Client: The target is a bacterial protein containing a HicB-like antitoxin domain, and the binder is a nanobody.

The target sequence, possibly a single domain, is: MKFIYPAVFKKKTDGGYAAYFPDLEFCEASGETLDDAIDNANEAARTWITVELEEDEPILPHVSDPEDILLAEDELIRNISVNIRFYEGWDE

The starting nanobody is: EVQLVESGGGLVQPGGSLRLSCAASGFSFSDDVSIGWVRRAPGKGEELVARYSTLFDSTSYADSVKGRFTISADISKNTAYLQMNSLRVEDTAVYYCARRGGAQGLRIPLIDYWGQGTLVTVSS

This is the structural model for those sequences.
Amino acid sequence: MKFIYPAVFKKKTDGGYAAYFPDLEFCEASGETLDDAIDNANEAARTWITVELEEDEPILPHVSDPEDILLAEDELIRNISVNIRFYEGWDE
Amino acid sequence: EVQLVESGGGLVQPGGSLRLSCAASGFSFSDDVSIGWVRRAPGKGEELVARYSTLFDSTSYADSVKGRFTISADISKNTAYLQMNSLRVEDTAVYYCARRGGAQGLRIPLIDYWGQGTLVTVSS
């Protein structure tokens, strides 16, 4: 299954990037480069969604339109695509 | 060794206030971590009532405590706090400090370290 959520990346004073997801409450990531932060944001969202899907009644949040998200001067936005695969006999 | 030591629990009347402390050791609040407070009331499951992330200094609260509870952290003391105002009888619980390492957010299945808990009793 494919899931797409926007992430906001903020440049840190030490040269790295920190990321949050407007729609995924308390889902965050960071990296020493933008590419690292994007990779880590993908992994954070994968984890967040996997935990949510394991709930008794999972409810995935609404996906915001990136154009509706107000960005500060040091921020940028990217859609983060997550593929979650479900296998019959996953722990076999 | 990561350790979380809670204090500040006790008996308080409805409408009163308490401040819980969570002294952390084995890691620093200058690291990318999330800290939170989980409560367990008799006959109920676990509820994550407040969260703090060091990465964005962000906070989040359960609807049951919004406007009444405030989480904060003092990096110099490596201590997190939960200010509980306008306490109600239903806030009676054992309150646990909890941690998740890394930049990922705090959710109960992802907690890697727990304190021993401090009892808060709200009663007339």
């Amino acid at each position: 299954m494919k899931f797409i959520y926007p992430a906001v990346f903020k440049k840190k004073t030490d040269g790295g990037y920190a990321a949050y997801f407007p729609d995924l409450e308390f889902c965050e990531a960071s990296g020493e480069t933008l590419d690292d932060a994007i990779d880590n944001a993908n992994e954070a969202a994968r984890t967040w969604i996997t935990v949510e899907l394991e709930e008794d009644e999972p409810i995935l949040p609404h996906v915001s339109d990136p154009e509706d998200i107000l960005l500060a001067e040091d921020e940028l936005i990217r859609n983060i695509s997550v593929n979650i695969r479900f296998y019959e006999g996953w722990d076999e | 060794e990561v350790q979380l030591v809670e204090s500040g629990g006790g008996l308080v009347q409805p409408g009163g206030s308490l401040r819980l402390s969570c002294a952390a050791s084995g890691f620093s609040f200058s690291d990318d971590v999330s800290i939170g407070w989980v409560r367990r009331a008799p006959g109920k499951g676990e509820e994550l009532v407040a969260r703090y992330s060091t990465l964005f200094d962000s906070t989040s609260y359960a609807d049951s405590v919004k406007g009444r509870f405030t989480i904060s952290a003092d990096i110099s003391k490596n201590t997190a706090y939960l200010q509980m105002n306008s306490l109600r009888v239903e806030d009676t619980a054992v309150y646990y400090c909890a941690r998740r390492g890394g930049a990922q957010g705090l959710r109960i299945p992802l907690i890697d370290y727990w304190g021993q808990g401090t009892l808060v009793t709200v009663s007339s």

Where do they meet?

Consultant: The target's site spans strand residues Ala18 to Tyr20 and Glu28 to Ser30, a loop carrying Glu25, Phe26 and Cys27, and a helical face with Ala44, Thr47, Trp48, Val51 and Glu52. Numbering is sequential along each chain, with no antibody scheme. All structures and outcomes here are computed predictions, untested by experiment.

Client: Suppose someone swaps in Y52P+L110R. Is that an upgrade for binding?

Consultant: No, a large predicted downgrade, with no reliable placement on the target. In the starting binder, Tyr52 grazes target Phe26, and Leu110 rests on target Thr47 and Val51. Proline may distort CDR2, and arginine brings charge to a largely nonpolar patch; either could be responsible.

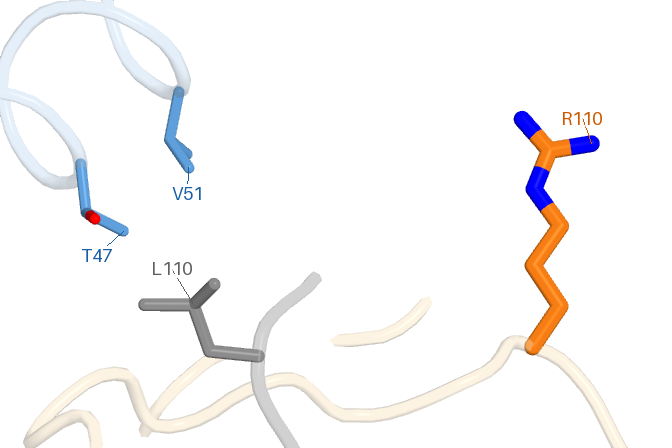
L110R overlaid on the earlier pose, with the old side chain gray, the new one orange, and target Thr47 and Val51 blue. The close-ups each come from a single predicted structure, whose polar contacts are dashed; a bond that most other predictions lack is treated as absent in the text.

Client: Is L55M+Q104H better, worse or the same as the starting design?

Consultant: Worse, by prediction. Binder Met55 still meets target Ala18, Ala29 and Ser30, and binder His104 still meets target Ala44. Binder Ala103 even gains a backbone hydrogen bond with target Glu28, so the contacts don't explain the decline.

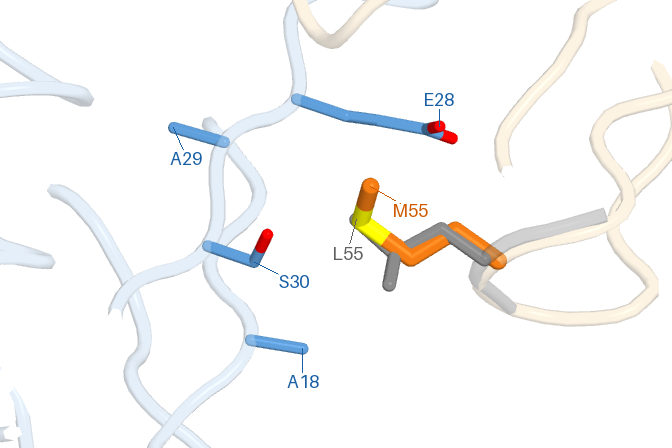
L55M beside target Ala18, Glu28, Ala29 and Ser30.

Client: In which direction does S58K+G105R push binding?

Consultant: Sharply downward in the prediction, leaving no dependable pose. Originally, binder Ser58 hydrogen-bonds to target Glu28, and binder Gly105 pairs backbones with target Phe26. Long, charged replacements may not fit where these small residues sit.

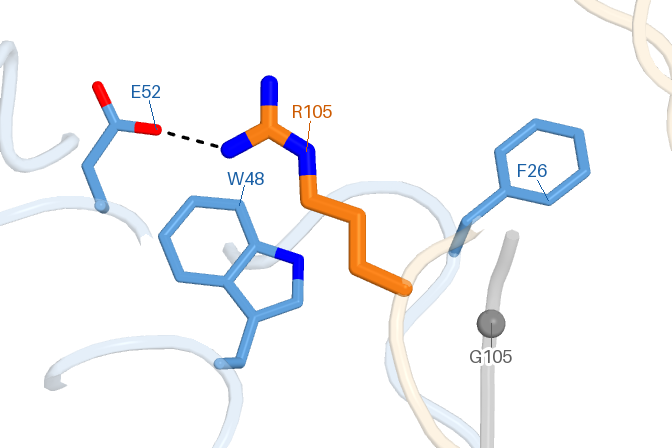
G105R with target Phe26, Trp48 and Glu52.

Client: Give me a call on S34W: keep, cut or indifferent?

Consultant: Cut; predicted binding worsens. In the binder's CDR1, Ser34 only brushes target Phe26, whereas tryptophan lies against both Phe26 and Glu28. But binder Arg51 loses its salt bridge to target Glu25, and other CDR2 packing is lost, suggesting that the bulk displaces its neighbors.

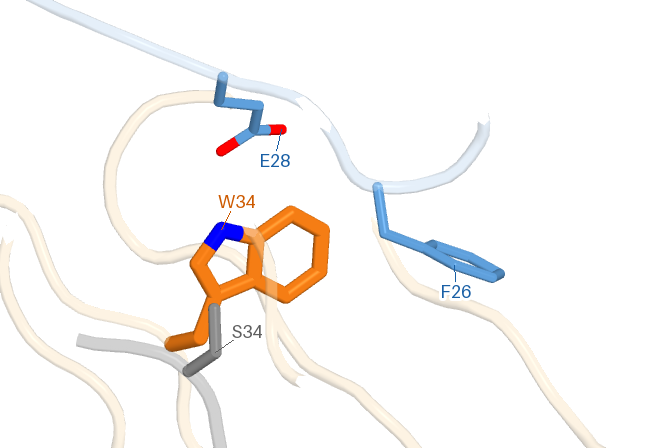
S34W beside target Phe26 and Glu28.

Client: Would A103N be an upgrade?

Consultant: No, the prediction is more of a wash. This CDR3 position keeps its contact with target Ala29, and asparagine also reaches target Asn40 and hydrogen-bonds to Ser30. Those bonds may only repay the cost of shedding water.

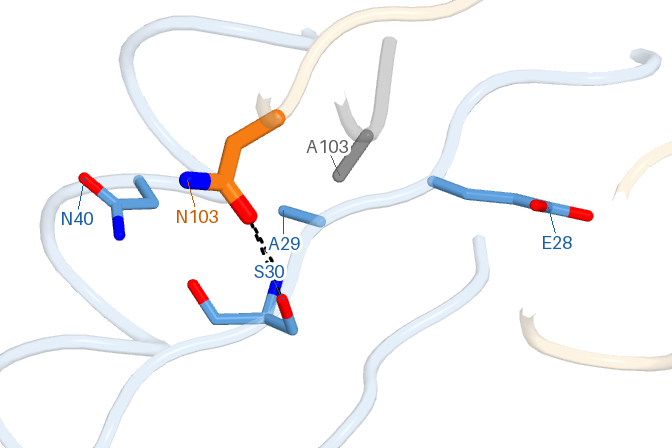
A103N among target Glu28, Ala29, Ser30 and Asn40.

Client: Is the F56K+R107W mutant better, worse or the same?

Consultant: Far worse, as modelled, with no trustworthy pose. Binder Phe56 originally covers target Ala18, Ala19, Tyr20 and Glu28. Binder Arg107 lies against target Trp48 and Val51, hydrogen-bonds to Trp48's backbone and forms a salt bridge with Glu52. Losing either the hydrophobic ring or the charge pair could hurt.

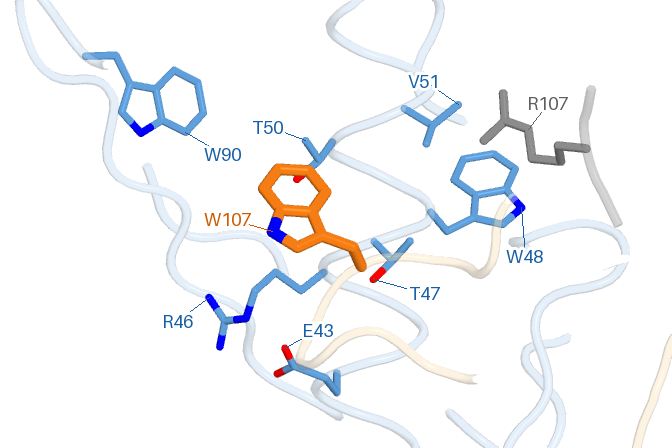
R107W overlaid on the earlier pose, with target residues including Thr47, Trp48 and Val51.

Client: Which way does Y52M+L110M move binding?

Consultant: Downward, by prediction, so the start remains the best design so far. Binder Met52 grazes target Phe26, as tyrosine does. Binder Met110 keeps target Thr47 but loses Val51, and the salt bridge to target Glu25 disappears. Branched leucine may suit the helix better, though neither mutation is isolated.

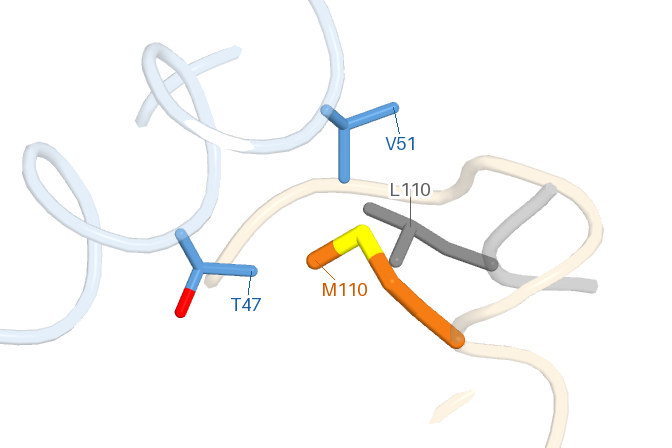
L110M beside target Thr47 and Val51.

Client: Keep, cut or indifferent on F56L+G105P?

Consultant: Keep; predicted binding improves. Binder Leu56 holds target Ala18, Tyr20 and Glu28, giving up Ala19. Binder Pro105 trades glycine's backbone bond for packing against target Ala44 and Trp48. Meanwhile, binder Leu106 meets target Phe26, and binder Arg107 gains a salt bridge to target Glu55. Better seating of CDR3 may explain it, but the mutations share the credit, and both carry forward.

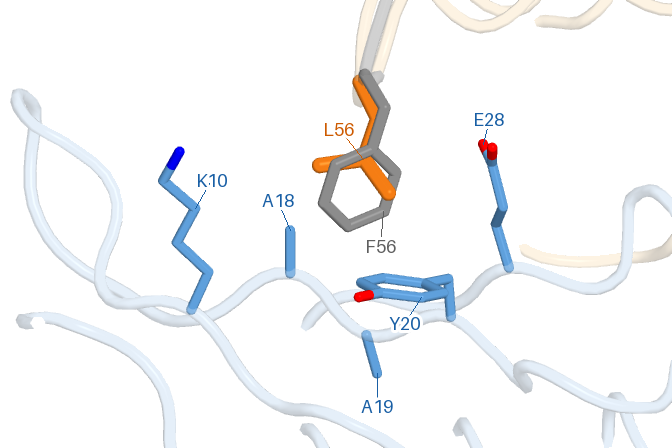
F56L with target residues including Ala18, Ala19, Tyr20 and Glu28.

Client: Suppose A103N+L106F goes on top. Is that an upgrade?

Consultant: No, a large computed downgrade. Binder Asn103, like alanine here, only skims the strand around target Ala29. Binder Phe106 replaces leucine's packing on target Phe26 with a backbone hydrogen bond, while binder Arg107 gains target Trp48 but loses Glu55. I suspect L106F, although A103N's neutral result comes from a different background.

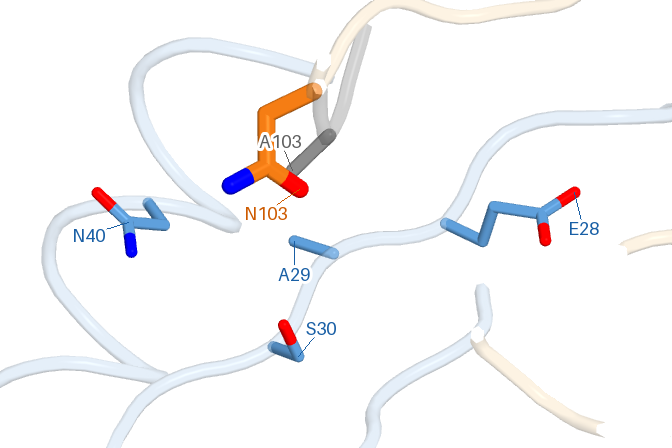
A103N near target Glu28, Ala29, Ser30 and Asn40.

Client: How does R51K+S58L compare with the best design so far?

Consultant: It is predicted to be worse. Binder Lys51 retains target Phe26, adding a hydrogen bond to its backbone and a salt bridge to Glu28. But binder Leu58 loses serine's contacts with both. The pose shifts, pulling binder Leu55 off target Ala18 and Ser30 and bringing binder Asp63 near target Glu25, where like charges probably repel.

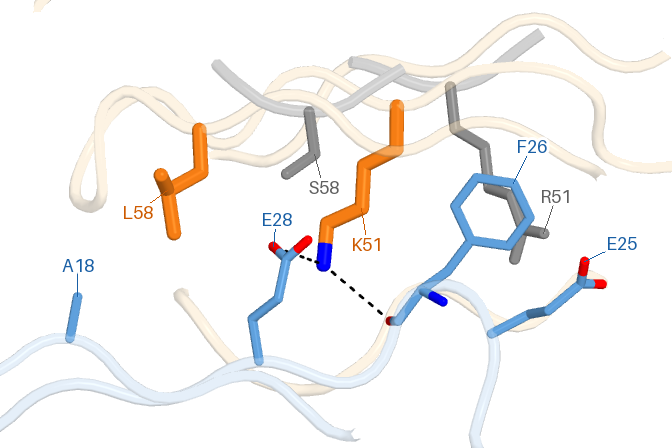
R51K+S58L with target Ala18, Glu25, Phe26 and Glu28.

Client: Where does L56F+L110D push binding?

Consultant: Downward, as modelled. Restoring binder Phe56 recovers target Ala19, but binder Asp110 lets go of target Thr47 and Val51, and binder Pro105 leaves the helix too. A salt bridge appears between binder Asp32 and target Lys12. My inference is that these gains cannot offset putting a carboxylate at a hydrophobic contact.

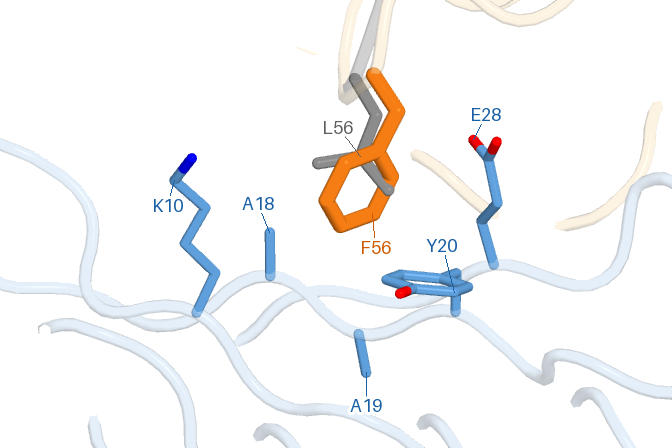
L56F with target residues including Ala18, Ala19, Tyr20 and Glu28.

Client: What is your call on P105V?

Consultant: Keep; expected binding improves, making this the best design so far. Binder Val105 retains proline's contacts with target Ala44 and Trp48 and adds Cys27. Its compact, branched side chain seems to fill the space between the target's loop and helix better.

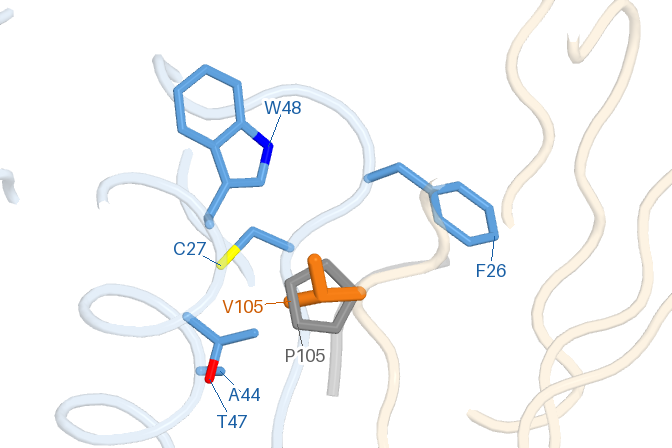
P105V among target Phe26, Cys27, Ala44, Thr47 and Trp48.

Client: Would swapping in S34W+L106F be an upgrade?

Consultant: No, a predicted downgrade. Both positions touch target Phe26 before and after, and tryptophan adds a hydrogen bond to target Glu28. Yet binder Val105 loses target Cys27, and binder Leu110 loses target Thr47, as though the larger rings unseat CDR3.

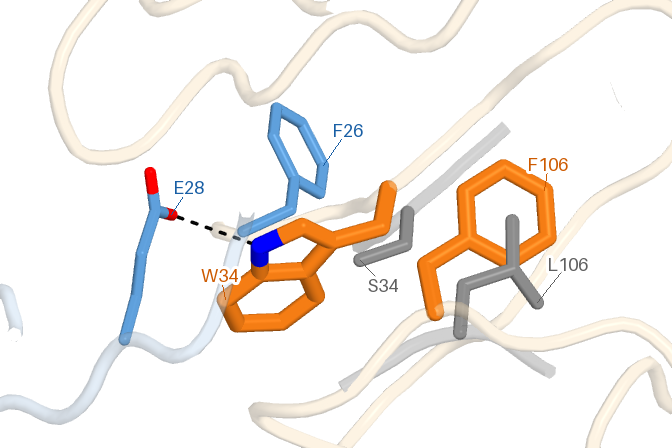
S34W+L106F beside target Phe26 and Glu28.

Client: Is Q104V better, worse or the same?

Consultant: About the same, by prediction. Binder Gln104 now lies against target Glu28, and valine does likewise, suggesting that glutamine's amide contributes little. The mutation is not carried forward.

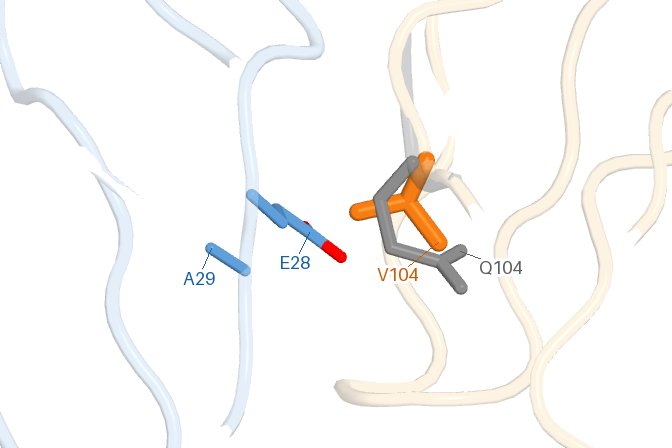
Q104V beside target Glu28 and Ala29.

Client: In which direction does G101S+Q104F take binding?

Consultant: Upward in the prediction, and both mutations carry forward. Binder Phe104 still rests on target Glu28 and adds a backbone-to-backbone hydrogen bond with it, although CDR1 loses contacts with target Phe26 and Ser30. Binder position 101 has no stable contact either way. The ring may steady the backbone pairing, but serine could also help by shaping CDR3.

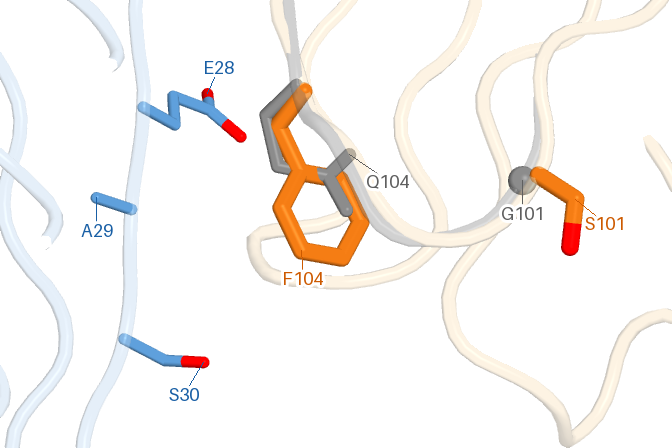
G101S+Q104F with target Glu28, Ala29 and Ser30.

Client: Keep, cut or indifferent on L106G+P109E?

Consultant: Cut; modelled binding worsens greatly. Binder Gly106 has no side chain to cover target Phe26, and binder Glu109 only grazes target Val51, where proline sits closely. Binder Leu110 loses that valine too, and binder Phe104 stops packing against target Glu28. Stripping nonpolar contacts appears to loosen much of the loop.

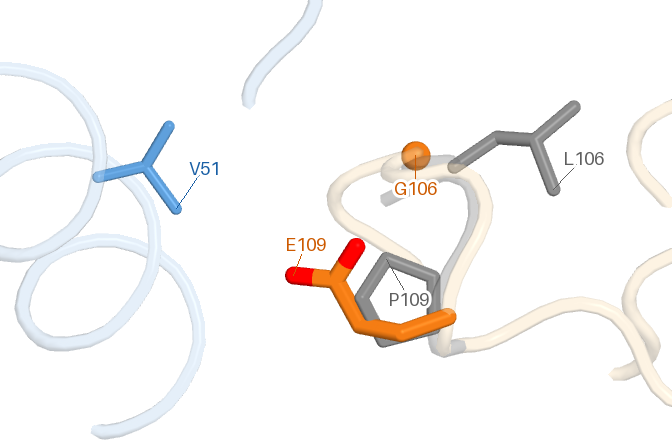
L106G+P109E with target Val51, the old binder overlaid on the new pose.

Client: Suppose S34W goes alone into the current design. An upgrade?

Consultant: No, a large predicted downgrade. Tryptophan again turns a light touch on target Phe26 into packing against Phe26 and Glu28, and binder Asp32 gains a salt bridge to target Lys12. These contacts don't account for the drop.

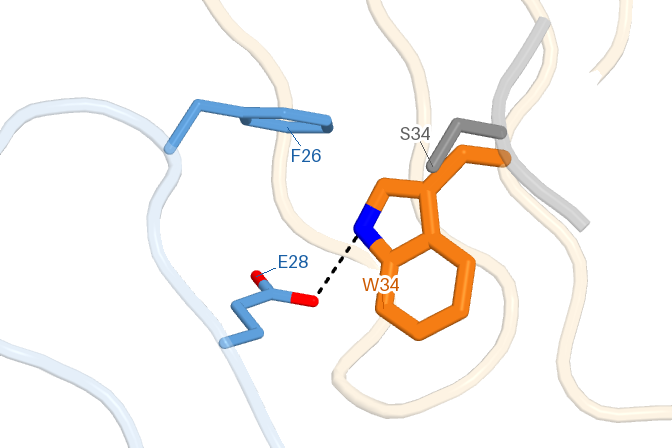
S34W near target Phe26 and Glu28.

Client: Is the V105F mutant better, worse or the same?

Consultant: Far worse, by prediction. Binder Phe105 keeps target Trp48 but leaves Cys27 and Ala44 for Thr47 and Val51, while binder Pro109 and Leu110 both lose target Val51. The ring seems too large for valine's niche and takes its neighbors' place instead.

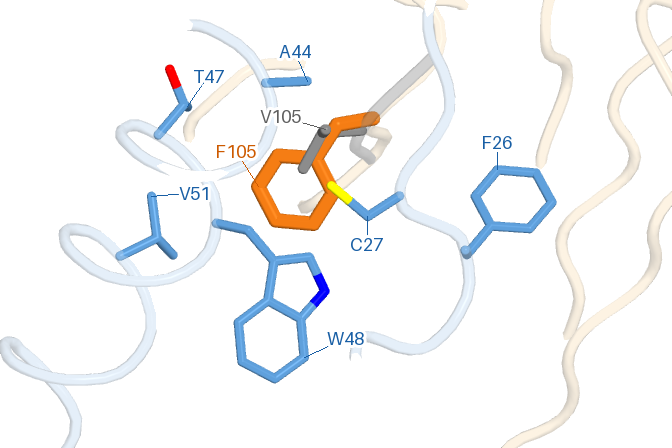
V105F among target Phe26, Cys27, Ala44, Thr47, Trp48 and Val51.

Client: Which way does R51W+R107A push binding?

Consultant: Steeply downward, as computed, with no convincing pose. Tryptophan may crowd the spot where binder Arg51 meets target Phe26. Alanine cannot reproduce binder Arg107's reach across target Val51 or its salt bridges to Glu52 and Glu55. The two effects cannot be separated.

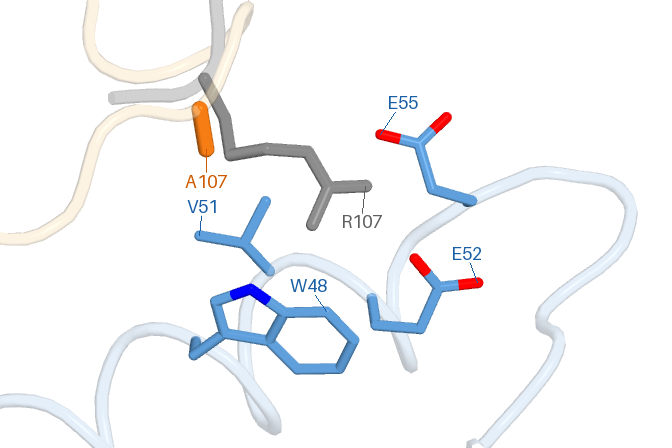
R107A with target Trp48, Val51, Glu52 and Glu55.

Client: Which design comes out best overall?

Consultant: The one carrying F56L+G101S+Q104F+G105V, with valine arriving by way of proline. It is predicted to bind far better than the start, with a confidently modelled interface.

Its sequence is: EVQLVESGGGLVQPGGSLRLSCAASGFSFSDDVSIGWVRRAPGKGEELVARYSTLLDSTSYADSVKGRFTISADISKNTAYLQMNSLRVEDTAVYYCARRSGAFVLRIPLIDYWGQGTLVTVSS

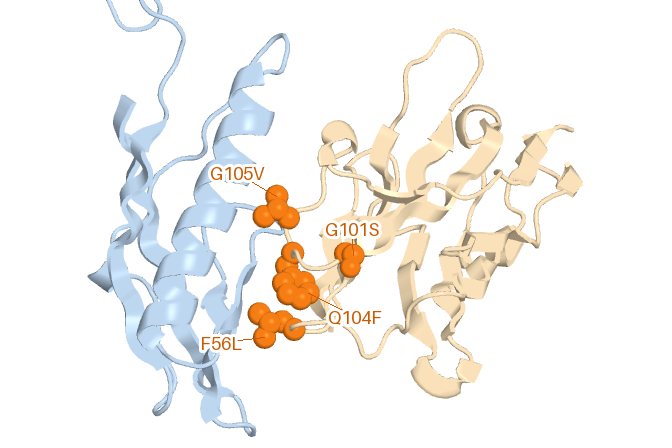
The final complex, with the target pale blue, the binder pale orange and side chains that differ from the start as orange spheres.

Client: What does this target want from a binder?

Consultant: The predictions favor a closely fitted, largely nonpolar CDR3. The clearest case is binder position 105, where compact valine spans target Cys27, Ala44 and Trp48. Binder Leu106 covers target Phe26, binder Pro109 and Leu110 share target Val51, and the long, positive binder Arg107 reaches target Glu52 and Glu55. Binder Phe104, favored together with Ser101, pairs backbones with target Glu28.

In CDR2, they favor leucines at 55 and 56 against the target's strands, Arg51 against target Phe26, and small hydrogen-bonding serines at 53, 58 and 60 facing target Glu28 and Glu25.

They disfavor tryptophan at binder position 34 and phenylalanine at 105. Paired mutations also suggest avoiding charge at 56, 109 or 110, bulk at 58, and replacement of Leu106 or Arg107. An extra hydrogen bond or salt bridge does not guarantee better predicted binding, so weigh each new contact against the packing it displaces.